The site posed a problem of mixed chemistry: a binder had to cover nonpolar proline, leucine and valine side chains while accommodating the threonines, histidines and charged residues among them. Burying nonpolar surface is generally favorable, but a polar group stripped of water needs a new partner. The target was a helix-turn-helix transcriptional regulator from Chloroflexota, and the starting design was a 77-residue minibinder.

Target sequence: MNKPISPFAPERELEACSPRCNPDLQLRVDEMKADQLAGLFKALSHPVRLQMLDLISQGGGEVCVCDLERHFDLTQPTLSHHIKVLREAGLIQSEQNRVWVFHRANISTLQQMRELLGQFIGLS

Starting binder sequence: NNKYAKLLRFVEDLISTVIPPDEEARRDLQDLIRNSEKYSKEEFYEKSKELAEKHMTDEDDFNFFMDEVKKQLEEIQ

Structure prediction before any mutation:
């Protein structure tokens, strides 16, 4: 909960607030939600991870590490690190089937990010 | 010929994906590669740490990098 502004700032200068101030502005994203969403965007703030999510989102839950290896000239430890960052942020889900690990986009998480962006541009 | 060739491939790959393009980082990486053949394992580790401390800002990237460098150094010979 945000600390309230003191209602007893009685000697405010007239220039403290513009005549066009909008008293109806309110934070729509609280502190907890802001922390959560910022973590998601941080995980995507790298070109390789953005491209990995692009590929993973196309595969309908059947994207394996070899599919990712074909698109990136990276060593396996580097690839695995970036996959781990996406997974720990909650942007993808991974499922092991015997020797194969398959990745899928977390649709619920992506919908939350889309909803936030929609709020910013007025789409509610 | 360089006993660190596989490790240098990892170093190049990770750095290219976790550090924004920057001429100073590129020069520092090239210096590491150029001088690496003469380094002991301990010297390689310390030089890699210096590079990562200078250029990596994300703690998870730094920790992963240092752990993987240490792991691959232990696998040489």
């Amino acid at each position: 909960m945000n600390k309230p502004i003191s209602p007893f700032a009685p000697e405010r200068e007239l220039e403290a607030c513009s005549p066009r101030c909008n008293p109806d502005l309110q934070l729509r994203v609280d502190e907890m939600k802001a922390d959560q969403l910022a973590g998601l965007f941080k995980a995507l703030s790298h070109p390789v991870r953005l491209q990995m999510l692009d590929l993973i989102s196309q595969g309908g839950g059947e994207v394996c590490v070899c599919d990712l290896e074909r698109h990136f000239d990276l060593t396996q430890p580097t690839l695995s690190h970036h996959i781990k960052v996406l997974r720990e942020a909650g942007l993808i889900q991974s499922e092991q089937n015997r020797v194969w690990v398959f990745h899928r986009a977390n649709i619920s998480t992506l919908q939350q990010m889309r909803e936030l962006l929609g709020q910013f541009i007025g789409l509610s | 010929n360089n006993k660190y060739a596989k490790l240098l491939r990892f170093v190049e790959d990770l750095i290219s994906t976790v550090i924004p393009p920057d001429e100073e980082a590129r020069r520092d990486l090239q210096d590491l590669i150029r001088n690496s053949e003469k380094y002991s394992k301990e010297e390689f580790y310390e030089k890699s740490k210096e590079l990562a401390e200078k250029h990596m800002t994300d703690e998870d990237d730094f920790n992963f990098f240092m752990d993987e460098v240490k792991k691959q150094l232990e696998e040489i010979q």

All structures were predicted, and every reported effect rested on a computed assessment of the interface, with nothing measured.

In the starting model, the binder's first helix presented Arg9, Phe10, Asp13 and Thr17 to the target, and its fourth helix presented Asp61, Phe64 and Glu68. Binder loops contributed Val18 and Asp58. Each new design was made from, and compared with, the best design so far, termed the incumbent.

With Thr17→Asn in the binder, the complex was predicted to be less stable. Thr17, in the first helix, had rested against target Val48, Leu74 and His82, with a hydrogen bond to His82 and another from its backbone to target His46. The variant could not be placed reliably on the target, so its contacts were unknown. An amide larger than the threonine hydroxyl may have fitted this partly nonpolar spot poorly. The starting design remained the incumbent.

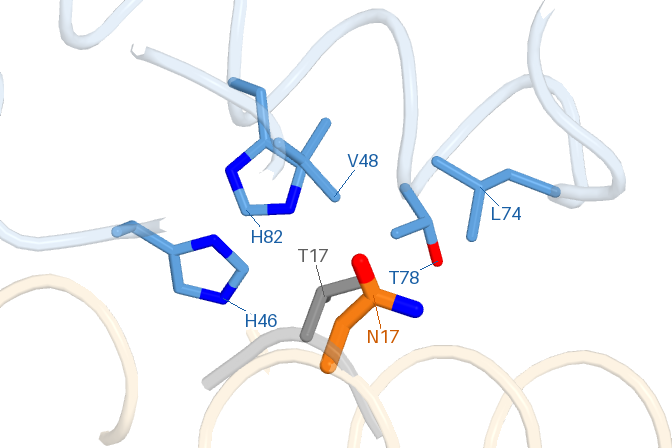
Thr17→Asn is shown with the old side chain in gray, the new one in orange, and target His46, Val48, Leu74, Thr78 and His82 in blue. These views use one predicted model apiece and draw its polar contacts as dashes; the description keeps to bonds found in a majority of the models.

Asp13→Glu seemed to hurt predicted binding. Binder Asp13, also in the first helix, had lain against target Leu74, Thr75 and Thr78 and formed a hydrogen bond to the backbone of Thr75. No dependable binding arrangement emerged with glutamate. Because the change preserved the charge while adding a methylene, it suggested that the reach of the carboxylate mattered. Aspartate was retained.

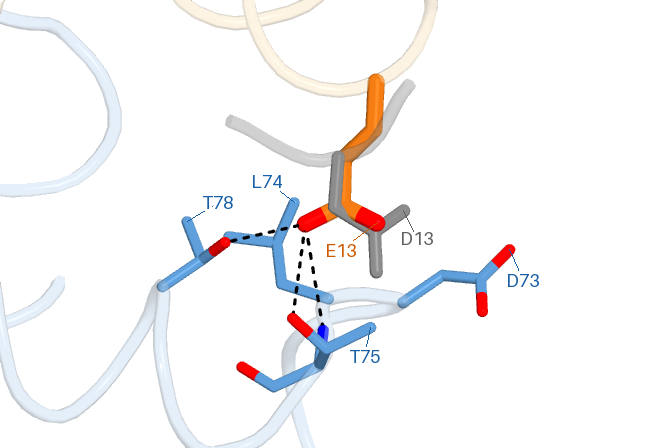
Asp13→Glu is shown with target Asp73, Leu74, Thr75 and Thr78.

The predicted effect of Val18→Glu on binding, judged against the incumbent, was an improvement. The backbone of this binder loop residue had formed a hydrogen bond to target His46, whereas the glutamate had no consistent partner on the target. Nearby, binder Ile19 came to rest on His46, and binder Asp13 gained a hydrogen bond to target Thr78 while losing its packing against Thr75. Binder Thr17 exchanged its backbone hydrogen bond to His46 for one from its side chain and lost contact with target Leu74. The benefit may therefore have come indirectly, through a resettling of the neighbors. Glu18 was carried forward.

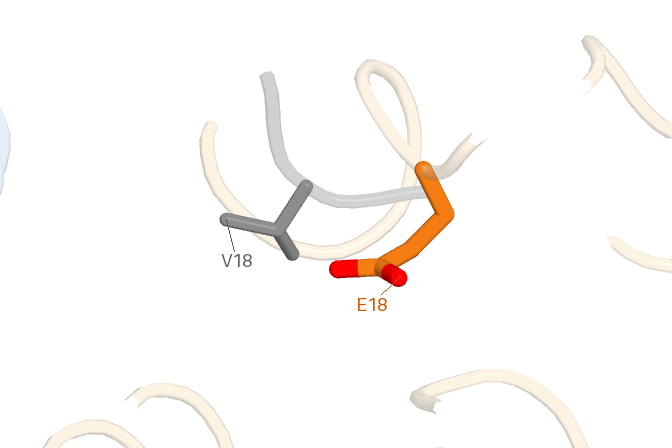
Val18→Glu is shown with the old binder laid onto the new pose and no target residue close enough to be drawn.

Asp13→Thr appeared to impair modelled binding severely. In the incumbent, binder Asp13 had contacted target Leu74 and Thr78 and made hydrogen bonds to the Thr75 backbone and the side chains of Thr75 and Thr78. The threonine variant's position on the target was uncertain. A carboxylate can accept hydrogen bonds from several donors at once, an arrangement that a lone hydroxyl probably could not reproduce. The change was discarded.

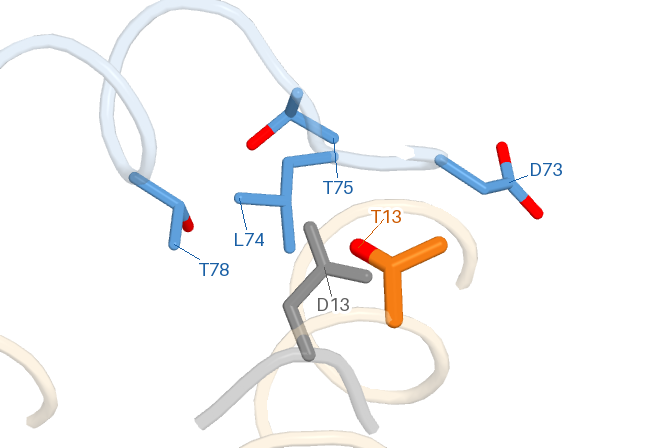
Asp13→Thr is shown with target Asp73, Leu74, Thr75 and Thr78.

Phe64→Trp moved predicted binding sharply upward. From the binder's fourth helix, phenylalanine had covered target Pro77 and His81, and tryptophan kept both contacts while extending to Thr78. The larger indole plausibly covered this helical surface more completely, and both proline and histidine rings make good partners for an aromatic face. Elsewhere, binder Asp13 regained its packing against target Thr75, and binder Thr17 traded its hydrogen bond to target His46 for a packing contact. Binder Leu14 and Ile19 lost their contacts with target Thr78 and His46, respectively. The design carrying Glu18 and Trp64 became the incumbent.

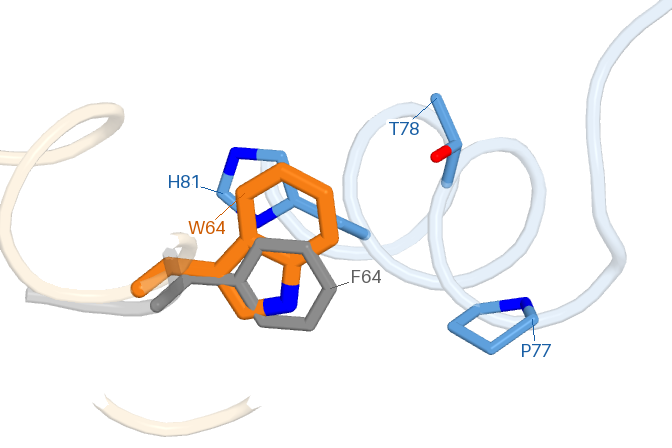
Phe64→Trp is shown with target Pro77, Thr78 and His81.

When the binder acquired Asp13→Trp, the computed complex was far less stable. The aspartate had fitted against target Leu74, Thr75 and Thr78, hydrogen bonding to both threonines, and its replacement left no trustworthy model of the complex. An indole is much bulkier than a carboxylate and cannot accept the same hydrogen bonds, so crowding and lost polar pairing were both plausible causes. The incumbent stood.

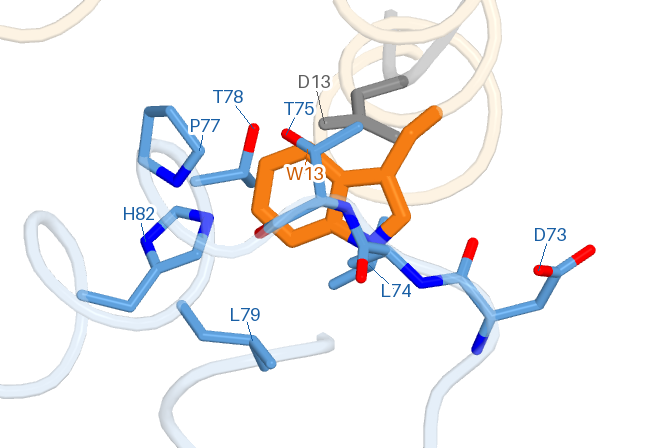
Asp13→Trp is shown with the variant laid onto the earlier design's pose, among target residues including Leu74, Thr75, Pro77 and Thr78.

Glu68→Asn seemed to weaken binding in the prediction. Binder Glu68, in the fourth helix, had leaned on target Pro77, which the shorter asparagine only grazed. The salt bridge between binder Asp58 and target Lys42 also disappeared. The methylenes of glutamate may have supplied useful contact with the proline, although their contribution could not be separated from that of the lost salt bridge. Glu68 was kept.

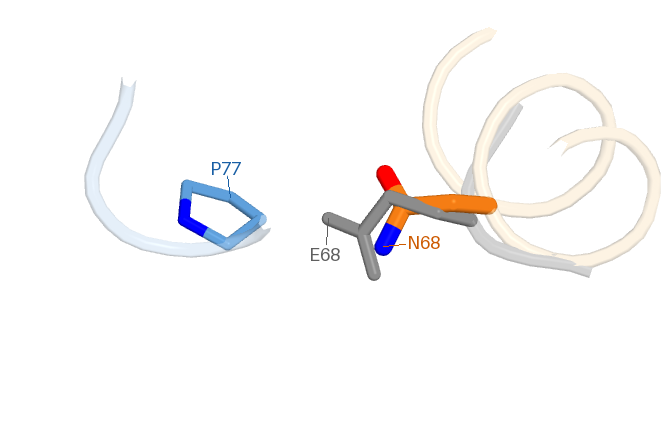
Glu68→Asn is shown with target Pro77.

Relative to the incumbent, the effect of Gln72→Trp was a large reduction in predicted binding. Binder Gln72, farther along the fourth helix, had made only marginal contact with target Pro77, and tryptophan found no lasting contact at all. The added aromatic surface thus went unused, but the contacts did not explain so large a loss. The change was not carried forward.

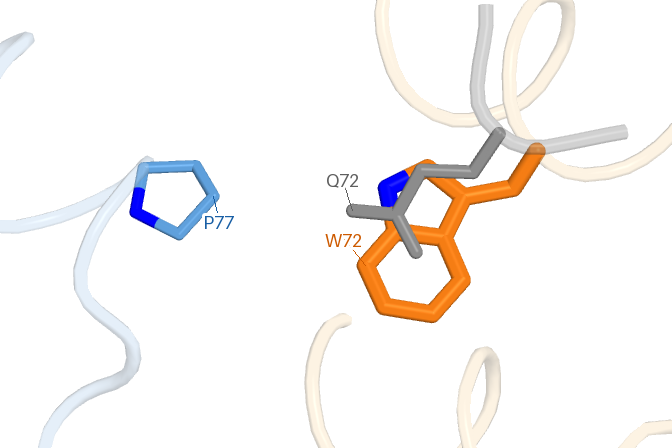
Gln72→Trp is shown with target Pro77.

Gln72→Ile appeared to impair computed binding greatly. Isoleucine gave up the glutamine's glancing contact with target Pro77 without forming another, and binder Thr17 no longer rested against target His46. A polar residue may have suited this peripheral position better than either hydrophobic replacement, although the contacts offered little evidence of a mechanism. Gln72 stayed.

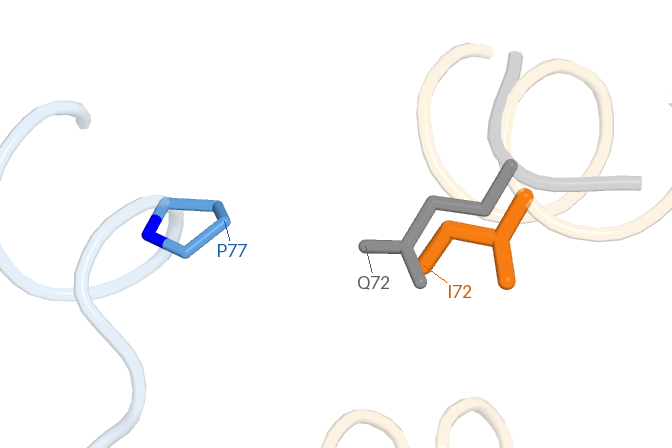
Gln72→Ile is shown with target Pro77.

For Phe10→Trp, the direction of predicted binding was steeply downward. Binder Phe10 had met target Pro77 from the first helix, and the tryptophan variant could not be positioned with any certainty. Aromatic character alone was evidently insufficient. The space beside the proline may have matched a phenyl ring too closely to admit the enlargement tolerated at binder position 64. The incumbent was unchanged.

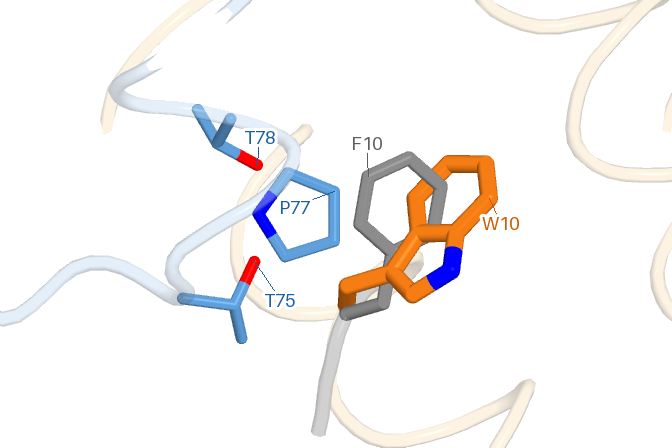
Phe10→Trp is shown with target Thr75, Pro77 and Thr78.

With Asp61→Met, the complex was expected to be much less stable. Binder Asp61, in the fourth helix, had formed a salt bridge with target Arg49 and a hydrogen bond with His81. Methionine instead lay against target His46, His81 and His82, and binder Glu18 gained packing and a hydrogen bond with His46. Meanwhile, binder Arg9 lost its salt bridge to target Asp73, binder Phe10 its contact with target Pro77, and binder Asp13 its hydrogen bond to the target Thr75 side chain. The new packing apparently could not repay the loss of a charge pair and the loosening of the first helix. Asp61 was retained.

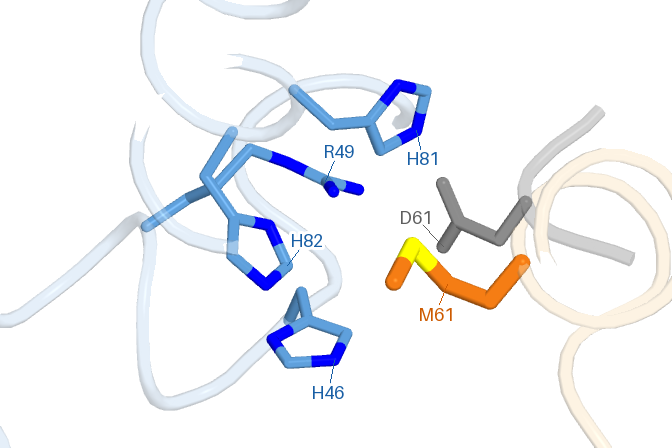
Asp61→Met is shown with target His46, Arg49, His81 and His82.

Asp13→Gln seemed to hurt modelled binding badly. Whereas binder Asp13 had held target Thr75 and Thr78 through hydrogen bonds, the glutamine variant yielded no reliable placement. Glutamine can form hydrogen bonds, but it is longer and uncharged, and the result was consistent with a need for a short carboxylate. The change was set aside.

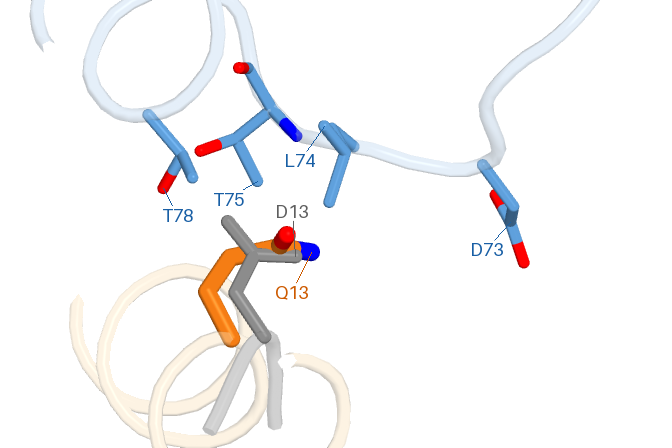
Asp13→Gln is shown with target Asp73, Leu74, Thr75 and Thr78.

The computed effect of Asp58→Tyr, compared with the incumbent, was a large reduction in binding. This binder loop position exchanged a salt bridge with target Lys42 for a hydrogen bond to target Ser45. At target His46, binder Glu18 gained packing and a hydrogen bond while binder Thr17 lost its contact. These gains were probably a poor substitute for pairing an acid with the lysine. Asp58 remained.

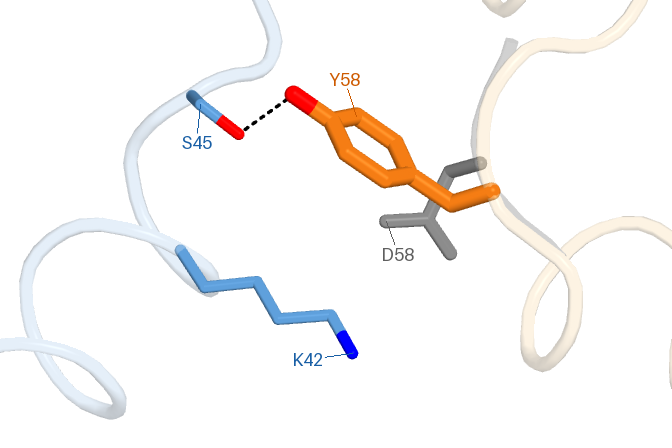
Asp58→Tyr is shown with target Lys42 and Ser45.

Glu68→Met appeared to impair predicted binding strongly. Methionine only brushed target Pro77, against which glutamate had packed, and the salt bridge from binder Asp58 to target Lys42 was again absent. Since neither a short amide nor a long nonpolar chain could replace glutamate, its charge may have helped to position the binder, although no direct charged partner was seen. The incumbent was kept.

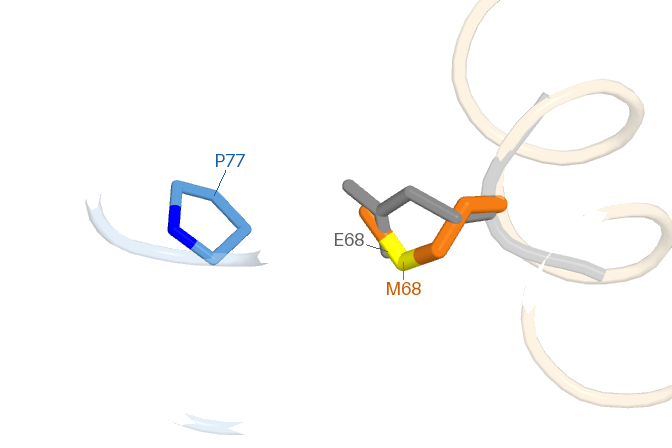
Glu68→Met is shown with target Pro77.

Phe10→Ala sent computed binding sharply downward. The change removed the binder ring that had lain against target Pro77, and the resulting complex was too uncertain to interpret. Taken with the tryptophan result, this suggested that the position required a side chain close to phenylalanine in size and shape. Phe10 was preserved.

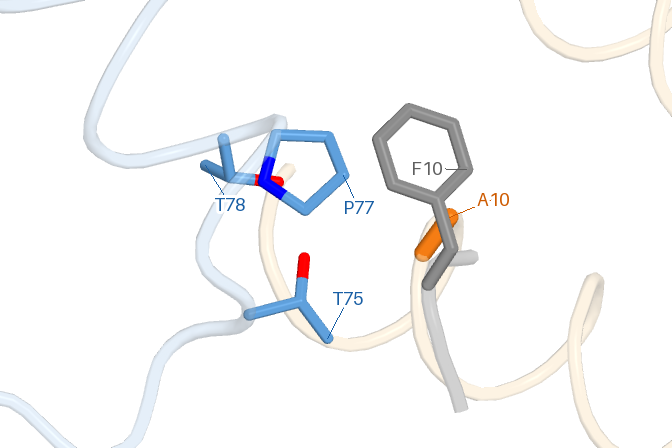
Phe10→Ala is shown with target Thr75, Pro77 and Thr78.

Once the binder acquired Thr17→Ser, the complex was predicted to be more stable. In the incumbent, threonine had sat against target His46 and Val48, whereas serine touched them only lightly, so the contacts did not account for the gain. Removing a methyl group while keeping the hydroxyl may have eased the fit of the first helix. A preference for small size would also agree with the loss seen for asparagine in the starting background. Ser17 was carried forward.

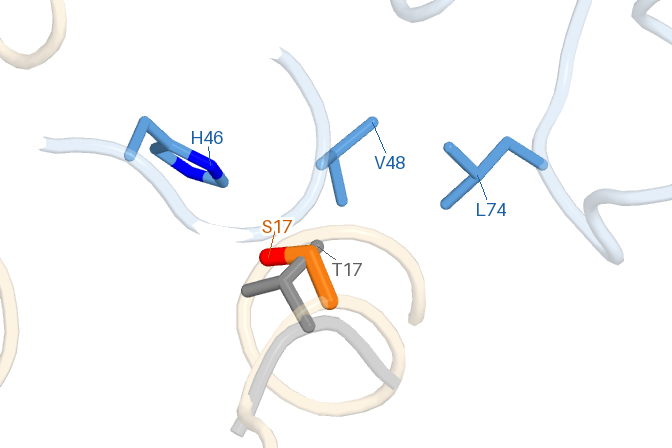
Thr17→Ser is shown with target His46, Val48 and Leu74.

Asp13→Glu, made this time on the incumbent carrying Ser17, Glu18 and Trp64, seemed to hurt predicted binding severely. Binder Asp13 had maintained its contact with target Leu74 and its hydrogen bonds to Thr75 and Thr78, and glutamate again left the binder without a credible placement. Improvements elsewhere had apparently not relaxed the constraint on side-chain length. The change was rejected.

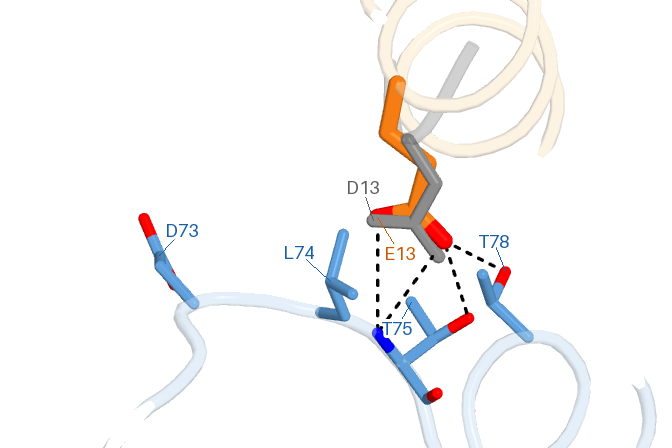
Asp13→Glu is shown with target Asp73, Leu74, Thr75 and Thr78.

The best design overall carried Thr17→Ser/Val18→Glu/Phe64→Trp. It was predicted to bind far better than the starting design, and its interface was modelled with confidence.

Final binder sequence: NNKYAKLLRFVEDLISSEIPPDEEARRDLQDLIRNSEKYSKEEFYEKSKELAEKHMTDEDDFNWFMDEVKKQLEEIQ

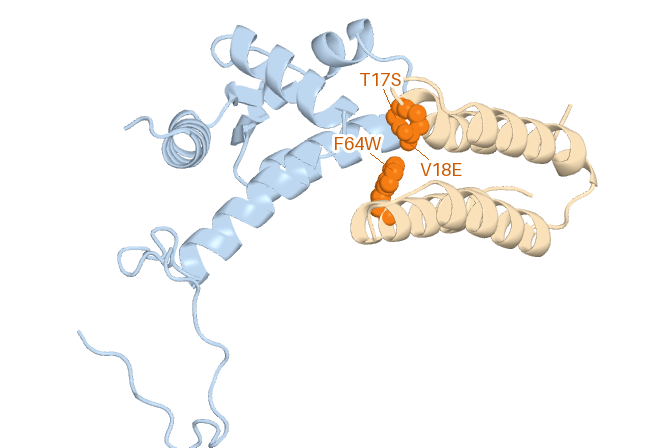
The whole final complex is shown with the target in pale blue, the binder in pale orange, and the side chains that differ from the start as orange spheres.

The predictions favored a binder with a short carboxylate beside closely fitted aromatic rings. Binder Asp13 lay against target Leu74 and hydrogen bonded to the Thr75 backbone and the Thr75 and Thr78 hydroxyls, a role that glutamate, glutamine, threonine and tryptophan did not fill. Around target Pro77, binder position 10 was best served by phenylalanine, and position 64 by tryptophan, which also covered target Thr78 and His81 and gave the largest predicted gain.

Complementary charges surrounded this center. Binder Asp58 and Asp60 paired with target Lys42, binder Asp61 with target Arg49, and binder Arg9 with target Asp73, although Arg9 and Asp60 were never varied. The models also preferred glutamate at binder position 68, beside target Pro77, and polar residues where the binder made little or no contact: a small serine at 17, glutamate at 18 and glutamine at 72. The changes to avoid, by these predictions, were replacing binder Asp13, enlarging or truncating Phe10, removing the acids at 58, 61 or 68, and placing a hydrophobic side chain at 72.